# Tuning a nanobody against a cupin domain protein

The target is an (S)-ureidoglycine aminohydrolase cupin domain-containing protein from Micrococcales.

Target sequence: MSYRLWAREDLRTGIWEVTPGEFKSTRPGYDEICQILSGSGTITEPDGSSFEIGPGTLFVTPAGWEGHWTIRETVRKMWVVKNVPADAEQ

Starting nanobody, numbered sequentially along the chain: QVQLVETGGGLVQAGGSLRLSCVASGGITSNYWMGWFRQAPGKERDFVAGIILSSGVTYYQDSVKGRFTISRDNAKNTVYLQMNSLKPEDTAVYYCKAQEIPRDSSRRPLPVWGRGTLVTVSS

Structure prediction before any mutation:
């Protein structure tokens, strides 16, 4: 569940929440700054490396990023999304 | 403890195909990422393809998309890499890797690597 708080042309911010489960996530054409407000889980990147997420975790998923989310406790996340011009995605 | 055995490497002409297999033993579960890396002489190991065993979600390095396919057979604890349209630049030792996905934030499981299988693509 995603809830947008504010937006302007190529920039938007909001809150996102998901219950336990797993899913793939991608970033077509945008960067996302993420800060976890509550919950817990693991993000596994394409090469098998992973990192834990929990309250206070701050990370960036740039345009083109892929990752698998394993959610153990309902995650609430603040996000900021910036669209990226196609020639900058290179 | 998980152990990995790769098979299927060999010599093949450019444009040809090979299928690599990685058989896991020793307590592998669906809570794993498995995948392939490759290492050409004098280079670092590079990611090739990966799969999440529980969901079947796959990932590919850009240079192999459309040519290589990773797949799994969970009943046999085996992951495959079907390599089509092979090019001389695909020549490398191919390593299988298994990584437990932590279910507990206090755990940091180490990855497991196979011994590798050589793939040589002649022009």
């Amino acid at each position: 569940m995603s809830y947008r708080l504010w937006a302007r042309e190529d920039l938007r911010t909001g809150i996102w929440e998901v219950t336990p489960g797993e899913f793939k996530s991608t970033r077509p054409g945008y960067d996302e700054i993420c800060q976890i407000l509550s919950g817990s889980g693991t993000i596994t990147e394409p090469d098998g490396s992973s990192f834990e997420i929990g309250p206070g975790t701050l990370f960036v998923t740039p345009a083109g990023w892929e990752g698998h989310w394993t959610i153990r406790e309902t995650v609430r996340k603040m996000w900021v999304v910036k669209n990226v011009p196609a020639d900058a995605e290179q | 403890q998980v152990q990995l055995v790769e098979t299927g490497g060999g010599l093949v002409q450019a444009g040809g195909s090979l299928r690599l297999s990685c058989v896991a033993s020793g307590g592998i579960t669906s809570n794993y990422w498995m995948g392939w890396f490759r290492q050409a002489p004098g280079k670092e190991r590079d990611f090739v393809a990966g799969i999440i065993l529980s969901s079947g979600v796959t990932y590919y390095q850009d240079s192999v998309k459309g040519r290589f396919t990773i797949s799994r057979d969970n009943a046999k604890n085996t992951v495959y890499l079907q390599m089509n349209s092979l090019k001389p630049e695909d020549t490398a030792v191919y390593y299988c890797k298994a990584q437990e996905i932590p279910r507990d934030s206090s755990r940091r499981p180490l990855p497991v690597w196979g011994r590798g299988t050589l793939v040589t693509v002649s022009s």

Every structure and every effect on binding described here comes from computation rather than experiment.

## 1. I52L and R108N

Will I52L with R108N let the binder engage the target more strongly?

Prediction: No, much less strongly.

In CDR2, I52 rests against target T44 and H68, while R108 in CDR3 has no steady partner. The mutant cannot be placed reliably on the target. Leucine's different branching may fit poorly, though either change could be responsible. The starting design remains the current lead.

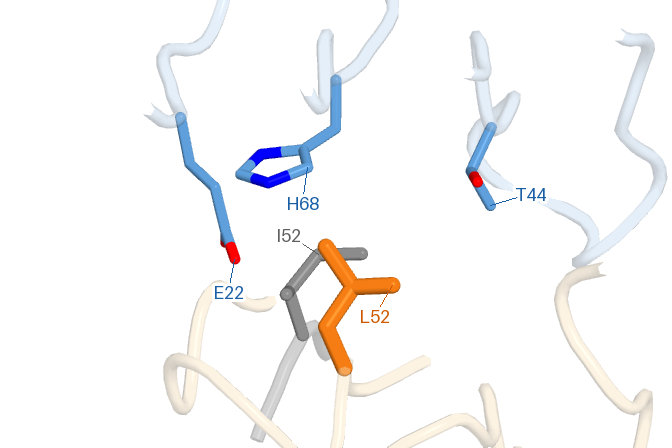
I52L beside target E22, T44 and H68, with the old side chain gray, the new one orange and target residues blue. In every panel, a dashed line is a polar contact in that particular model; only those that persist from model to model count as bonds in the text.

## 2. V57I and P102S

Is binding preserved with V57I and P102S?

Prediction: No, it's reduced.

V57 in CDR2 meets target K24 and H68, and the backbone of P102 in CDR3 hydrogen-bonds to target T42 and R72. The mutant's position is uncertain. Replacing rigid proline may loosen the loop that presents those bonds.

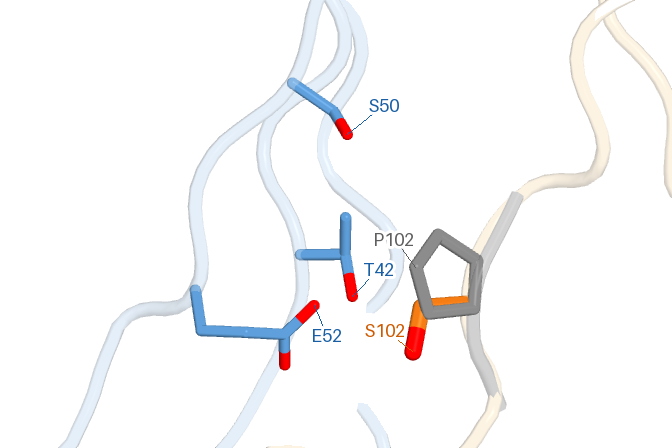
P102S with target T42, S50 and E52.

## 3. V57Y and D104S

Which binds more strongly, the V57Y and D104S mutant or the current lead?

Prediction: The mutant appears stronger, and it becomes the current lead.

Tyrosine keeps valine's contacts with target K24 and H68, and its larger side chain also reaches F23. CDR3 position 104 stays peripheral, now skimming target E52 as well as R72. Binder P102 settles against target T42, while binder S55 loses its hydrogen bond to H68. The added contact may help, as might removing a negative charge near target E52.

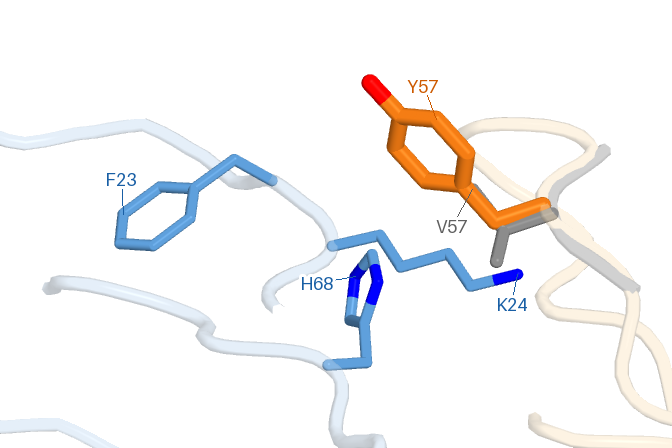
V57Y with target F23, K24 and H68.

## 4. I101T and R103E

Are I101T and R103E worth making?

Prediction: Probably not; binding is expected to fall sharply.

In CDR3, I101 leans on target T42, and the R103 backbone hydrogen-bonds to target R72. No dependable complex emerges for the mutant. Threonine offers less nonpolar surface, and glutamate may be unwelcome near target E52.

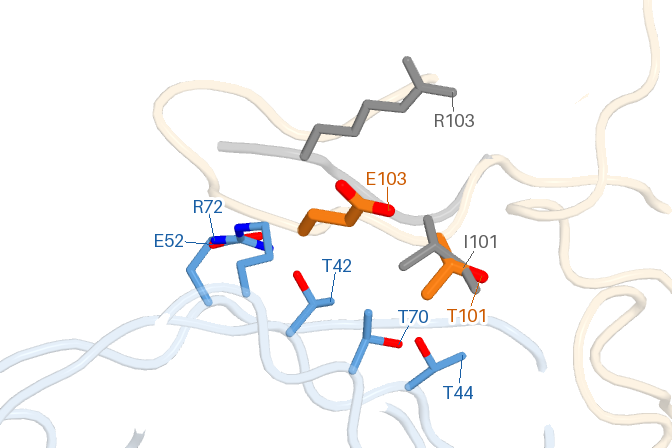
I101T and R103E overlaid on the earlier design's pose, with target T42, T44, E52, T70 and R72.

## 5. Y57S and Q99L

If we swap in Y57S and Q99L, does the binder hold on any differently?

Prediction: Yes, it holds on better, and both changes carry forward.

S57 keeps contact with target K24 but gives up F23 and H68. In CDR3, L99 lies against target G48, which glutamine only grazed. Binder K97 loses its hydrogen bond to the target D47 backbone. Leucine covering the flat surface at a glycine may outweigh these losses, but neither change is tested alone.

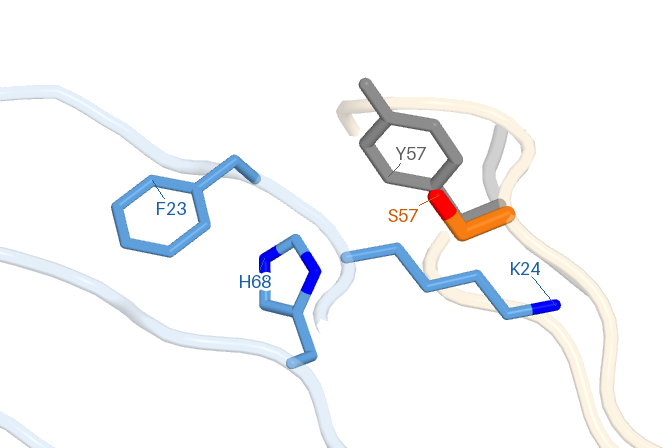
Y57S with target F23, K24 and H68.

## 6. Y59V and I101V

Will Y59V with I101V strengthen the binder's grip?

Prediction: No, it weakens greatly.

Y59 in CDR2 spans target K24, P46, E66 and G67 and hydrogen-bonds to the H68 backbone. Binder I101 touches target T42. The mutant has no reliable placement, plausibly because valine supplies neither tyrosine's broad ring nor its hydroxyl. Shortening I101 may add to the cost.

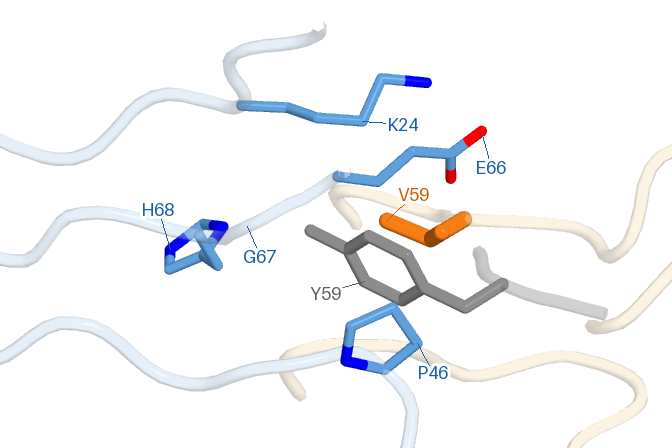
Y59V with target K24, P46, E66, G67 and H68.

## 7. S104I and S105H

Does binding survive S104I and S105H intact?

Prediction: No, it's greatly reduced.

In CDR3, S104 brushes target E52 and R72, and S105 sits against E52. The mutant's contacts are uncertain. Two bulkier side chains, one of them hydrophobic, may suit this charged patch less well than small, polar serines.

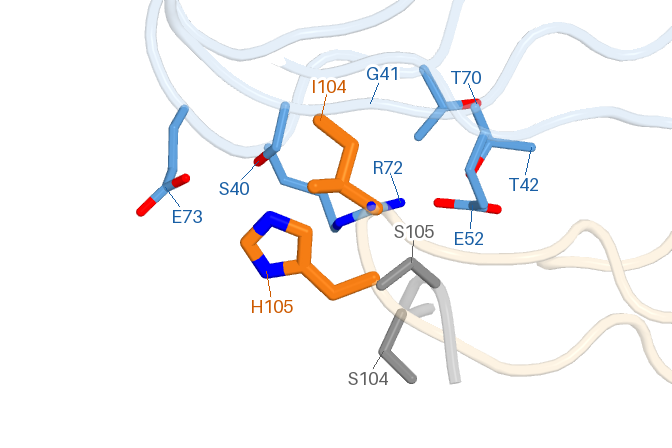
S104I and S105H overlaid on the earlier design's pose, with target residues including T42, E52 and R72.

## 8. G50F and R108S

How does G50F with R108S rank against the current lead?

Prediction: The current lead binds far more strongly.

Binder G50, in CDR2, makes only glancing contact with target P46, as binder R108 does with target S50. The mutant yields no trustworthy arrangement. Binder W33, F47 and Y59 already surround P46, so another ring may have no room.

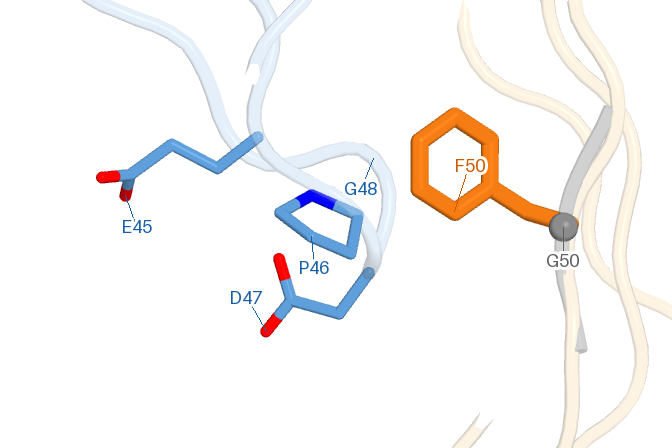
G50F overlaid on the earlier design's pose, with target E45, P46, D47 and G48.

## 9. Y59W and L99F

Is it worth introducing Y59W and L99F?

Prediction: Probably not; a large drop in binding is expected.

Binder Y59 has its broad footprint and its bond to the target H68 backbone, and L99 covers target G48. Where their replacements would sit is unclear. Tryptophan lacks the hydroxyl, and both new side chains may be too large.

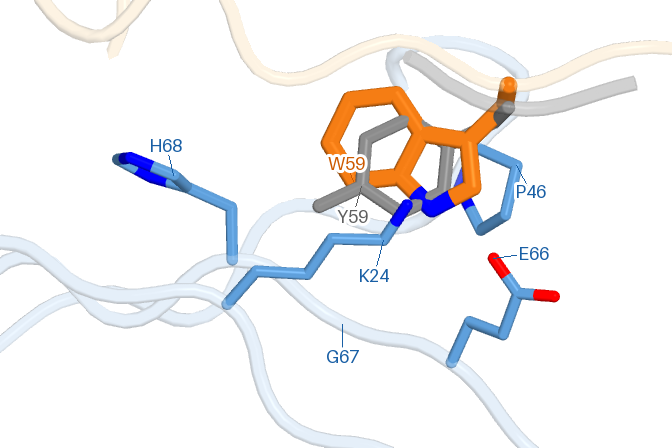
Y59W with target K24, P46, E66, G67 and H68.

## 10. T58S and L99Y

Do T58S and L99Y alter the binder's hold?

Prediction: Yes, it loses much of its hold.

In CDR2, S58 retains threonine's backbone hydrogen bond to target K24. Y99 trades leucine's contact with target G48 for contact and a hydrogen bond with target S50. Binder K97 also regains its bond to the D47 backbone. These contacts don't explain the loss, and they show that extra hydrogen bonds need not improve a design.

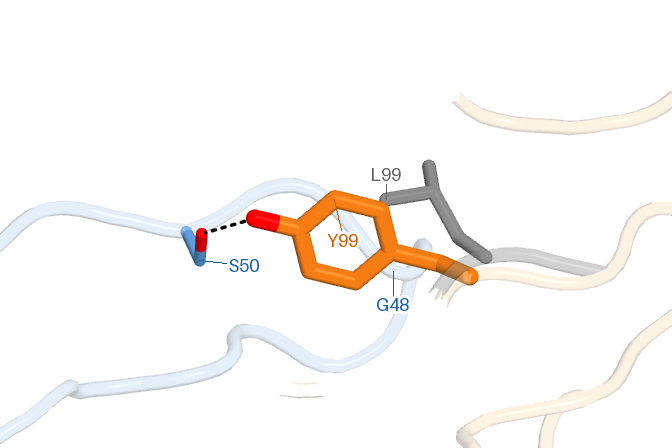
L99Y with target G48 and S50.

## 11. I52Y and S104I

Will I52Y with S104I make the binder engage more tightly?

Prediction: No, far less tightly.

The mutant cannot be positioned with confidence. Tyrosine may crowd the spot where I52 meets target T44 and H68, while isoleucine replaces a serine at the fringe of target E52 and R72. Both mutants carrying S104I fare badly, though each includes another change.

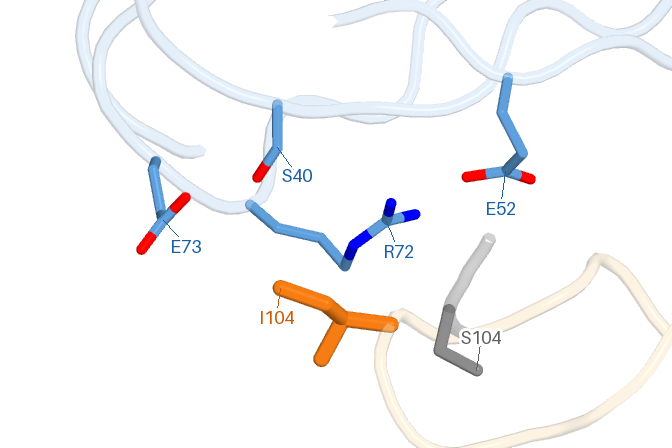
S104I overlaid on the earlier design's pose, with target S40, E52, R72 and E73.

## 12. S54R and I101S

Is binding maintained with S54R and I101S?

Prediction: No, it falls steeply.

S54 in CDR2 hydrogen-bonds to target E22, and I101 contacts target T42. The mutant's binding geometry is unresolved. Arginine complements glutamate in charge but may be too long here, or the damage may come from shrinking I101.

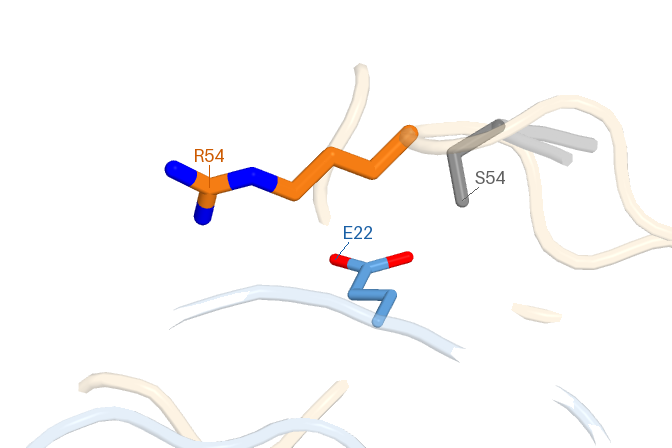
S54R with target E22.

## 13. G50V and P102E

Which is stronger, the current lead or the G50V and P102E mutant?

Prediction: The current lead, by a wide margin.

Binder G50 just reaches target P46. P102 nestles against target T42 and S50, with a backbone hydrogen bond to T42. The mutant offers no dependable contacts to compare. Valine may crowd P46, while glutamate removes proline's rigidity and may repel target E52.

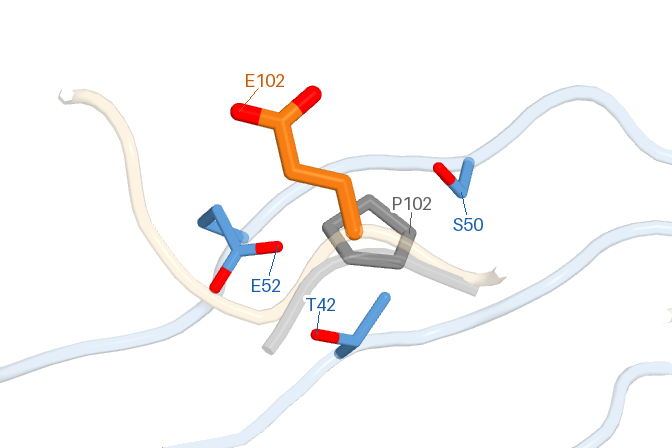
P102E overlaid on the earlier design's pose, with target T42, S50 and E52.

## 14. I52L and R103G

Would I52L with R103G pay off?

Prediction: Probably not; binding is expected to be much weaker.

I52 contacts target T44 and H68, the R103 backbone bonds to target R72, and the mutant's placement is uncertain. Glycine could make the same backbone bond but may leave the loop too flexible. A second poor result with I52L casts suspicion on leucine without isolating it.

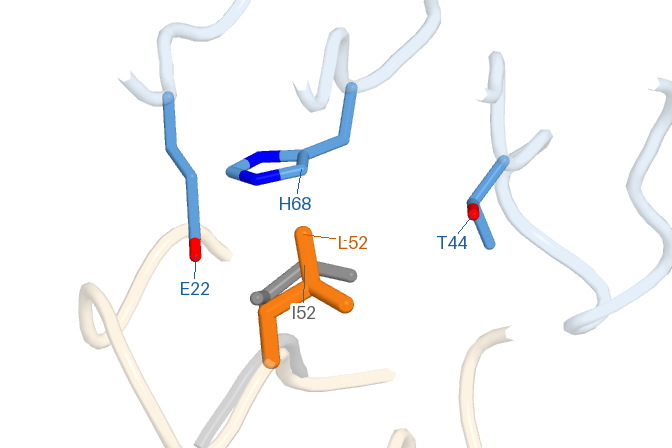
I52L with target E22, T44 and H68.

## 15. W33H and S55T

With W33H and S55T swapped in, does the binder hold on differently?

Prediction: Yes, it holds on better, and this becomes the current lead.

In CDR1, H33 keeps tryptophan's contacts with target T44, P46, D47 and G48, including the hydrogen bond to the P46 backbone, and adds one to the G48 backbone. T55 rests against target E22, which serine only brushed, and binder K97 recovers its bond to the D47 backbone. Histidine's compact, polar ring may suit this exposed backbone, though threonine could share the credit.

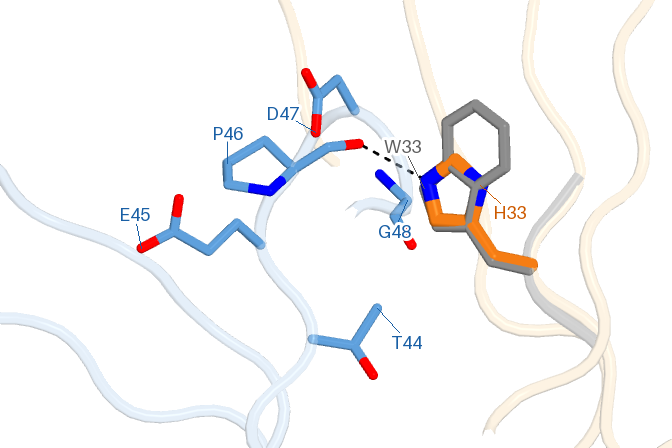
W33H with target T44, E45, P46, D47 and G48.

## 16. I52H and P102T

Will I52H with P102T give stronger binding?

Prediction: No, much weaker.

H52 touches target T44 and H68, whereas isoleucine in the current lead meets only H68. T102 loses proline's backbone hydrogen bond to target T42 and merely skims T42, E52 and R72. Binder I101 gains contact with target T44, but H33 loses its bond to the G48 backbone. The lost bonds and looser fit at 102 may outweigh the new contacts.

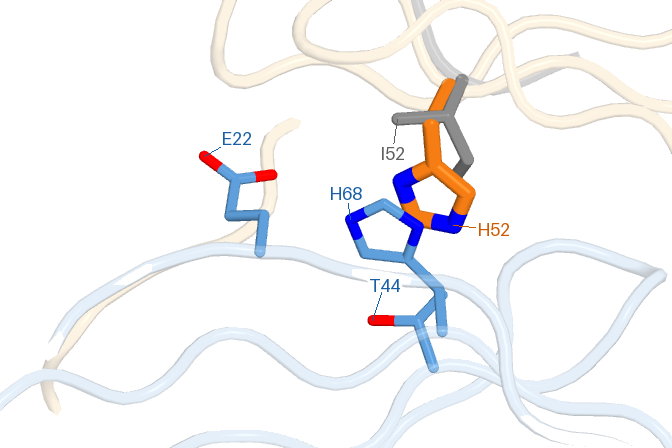
I52H with target E22, T44 and H68.

## What this target wants from a binder

The best design is mutant 15, which carries W33H, S55T, V57S, Q99L and D104S relative to the start. It is predicted to bind far better than the starting nanobody, with a confidently modelled interface.

Final sequence: QVQLVETGGGLVQAGGSLRLSCVASGGITSNYHMGWFRQAPGKERDFVAGIILSTGSTYYQDSVKGRFTISRDNAKNTVYLQMNSLKPEDTAVYYCKALEIPRSSSRRPLPVWGRGTLVTVSS

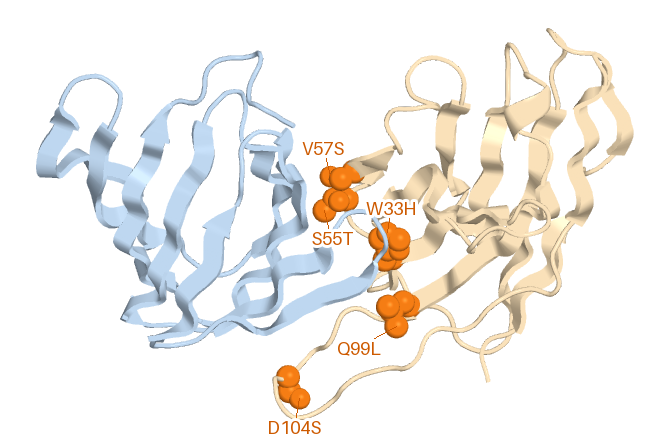
The final complex, with the target pale blue, the binder pale orange and side chains that differ from the start as orange spheres.

The predictions favor a binder that wraps the target's P46 and D47 loop and bonds to the backbone there. Binder H33 and K97 supply hydrogen bonds, framework F37 and F47 supply aromatic surface, and L99 lies near target G48.

In CDR2, they favor tyrosine at 59, isoleucine at 52 and glycine at 50. Small polar residues at 54, 55, 57 and 58 meet target E22 and K24, although 57 also accommodates tyrosine. In CDR3, they favor nonpolar I101 and rigid P102 against target T42, R103 with its backbone bond to target R72, and serines at 104 and 105.

The predictions discourage bulk at binder positions 50, 54, 104 and 105, aromatic rings at 99, and the tested replacements at 52, 59 and 101 through 103. Because every mutant pairs two changes, each of these single-position preferences remains an inference.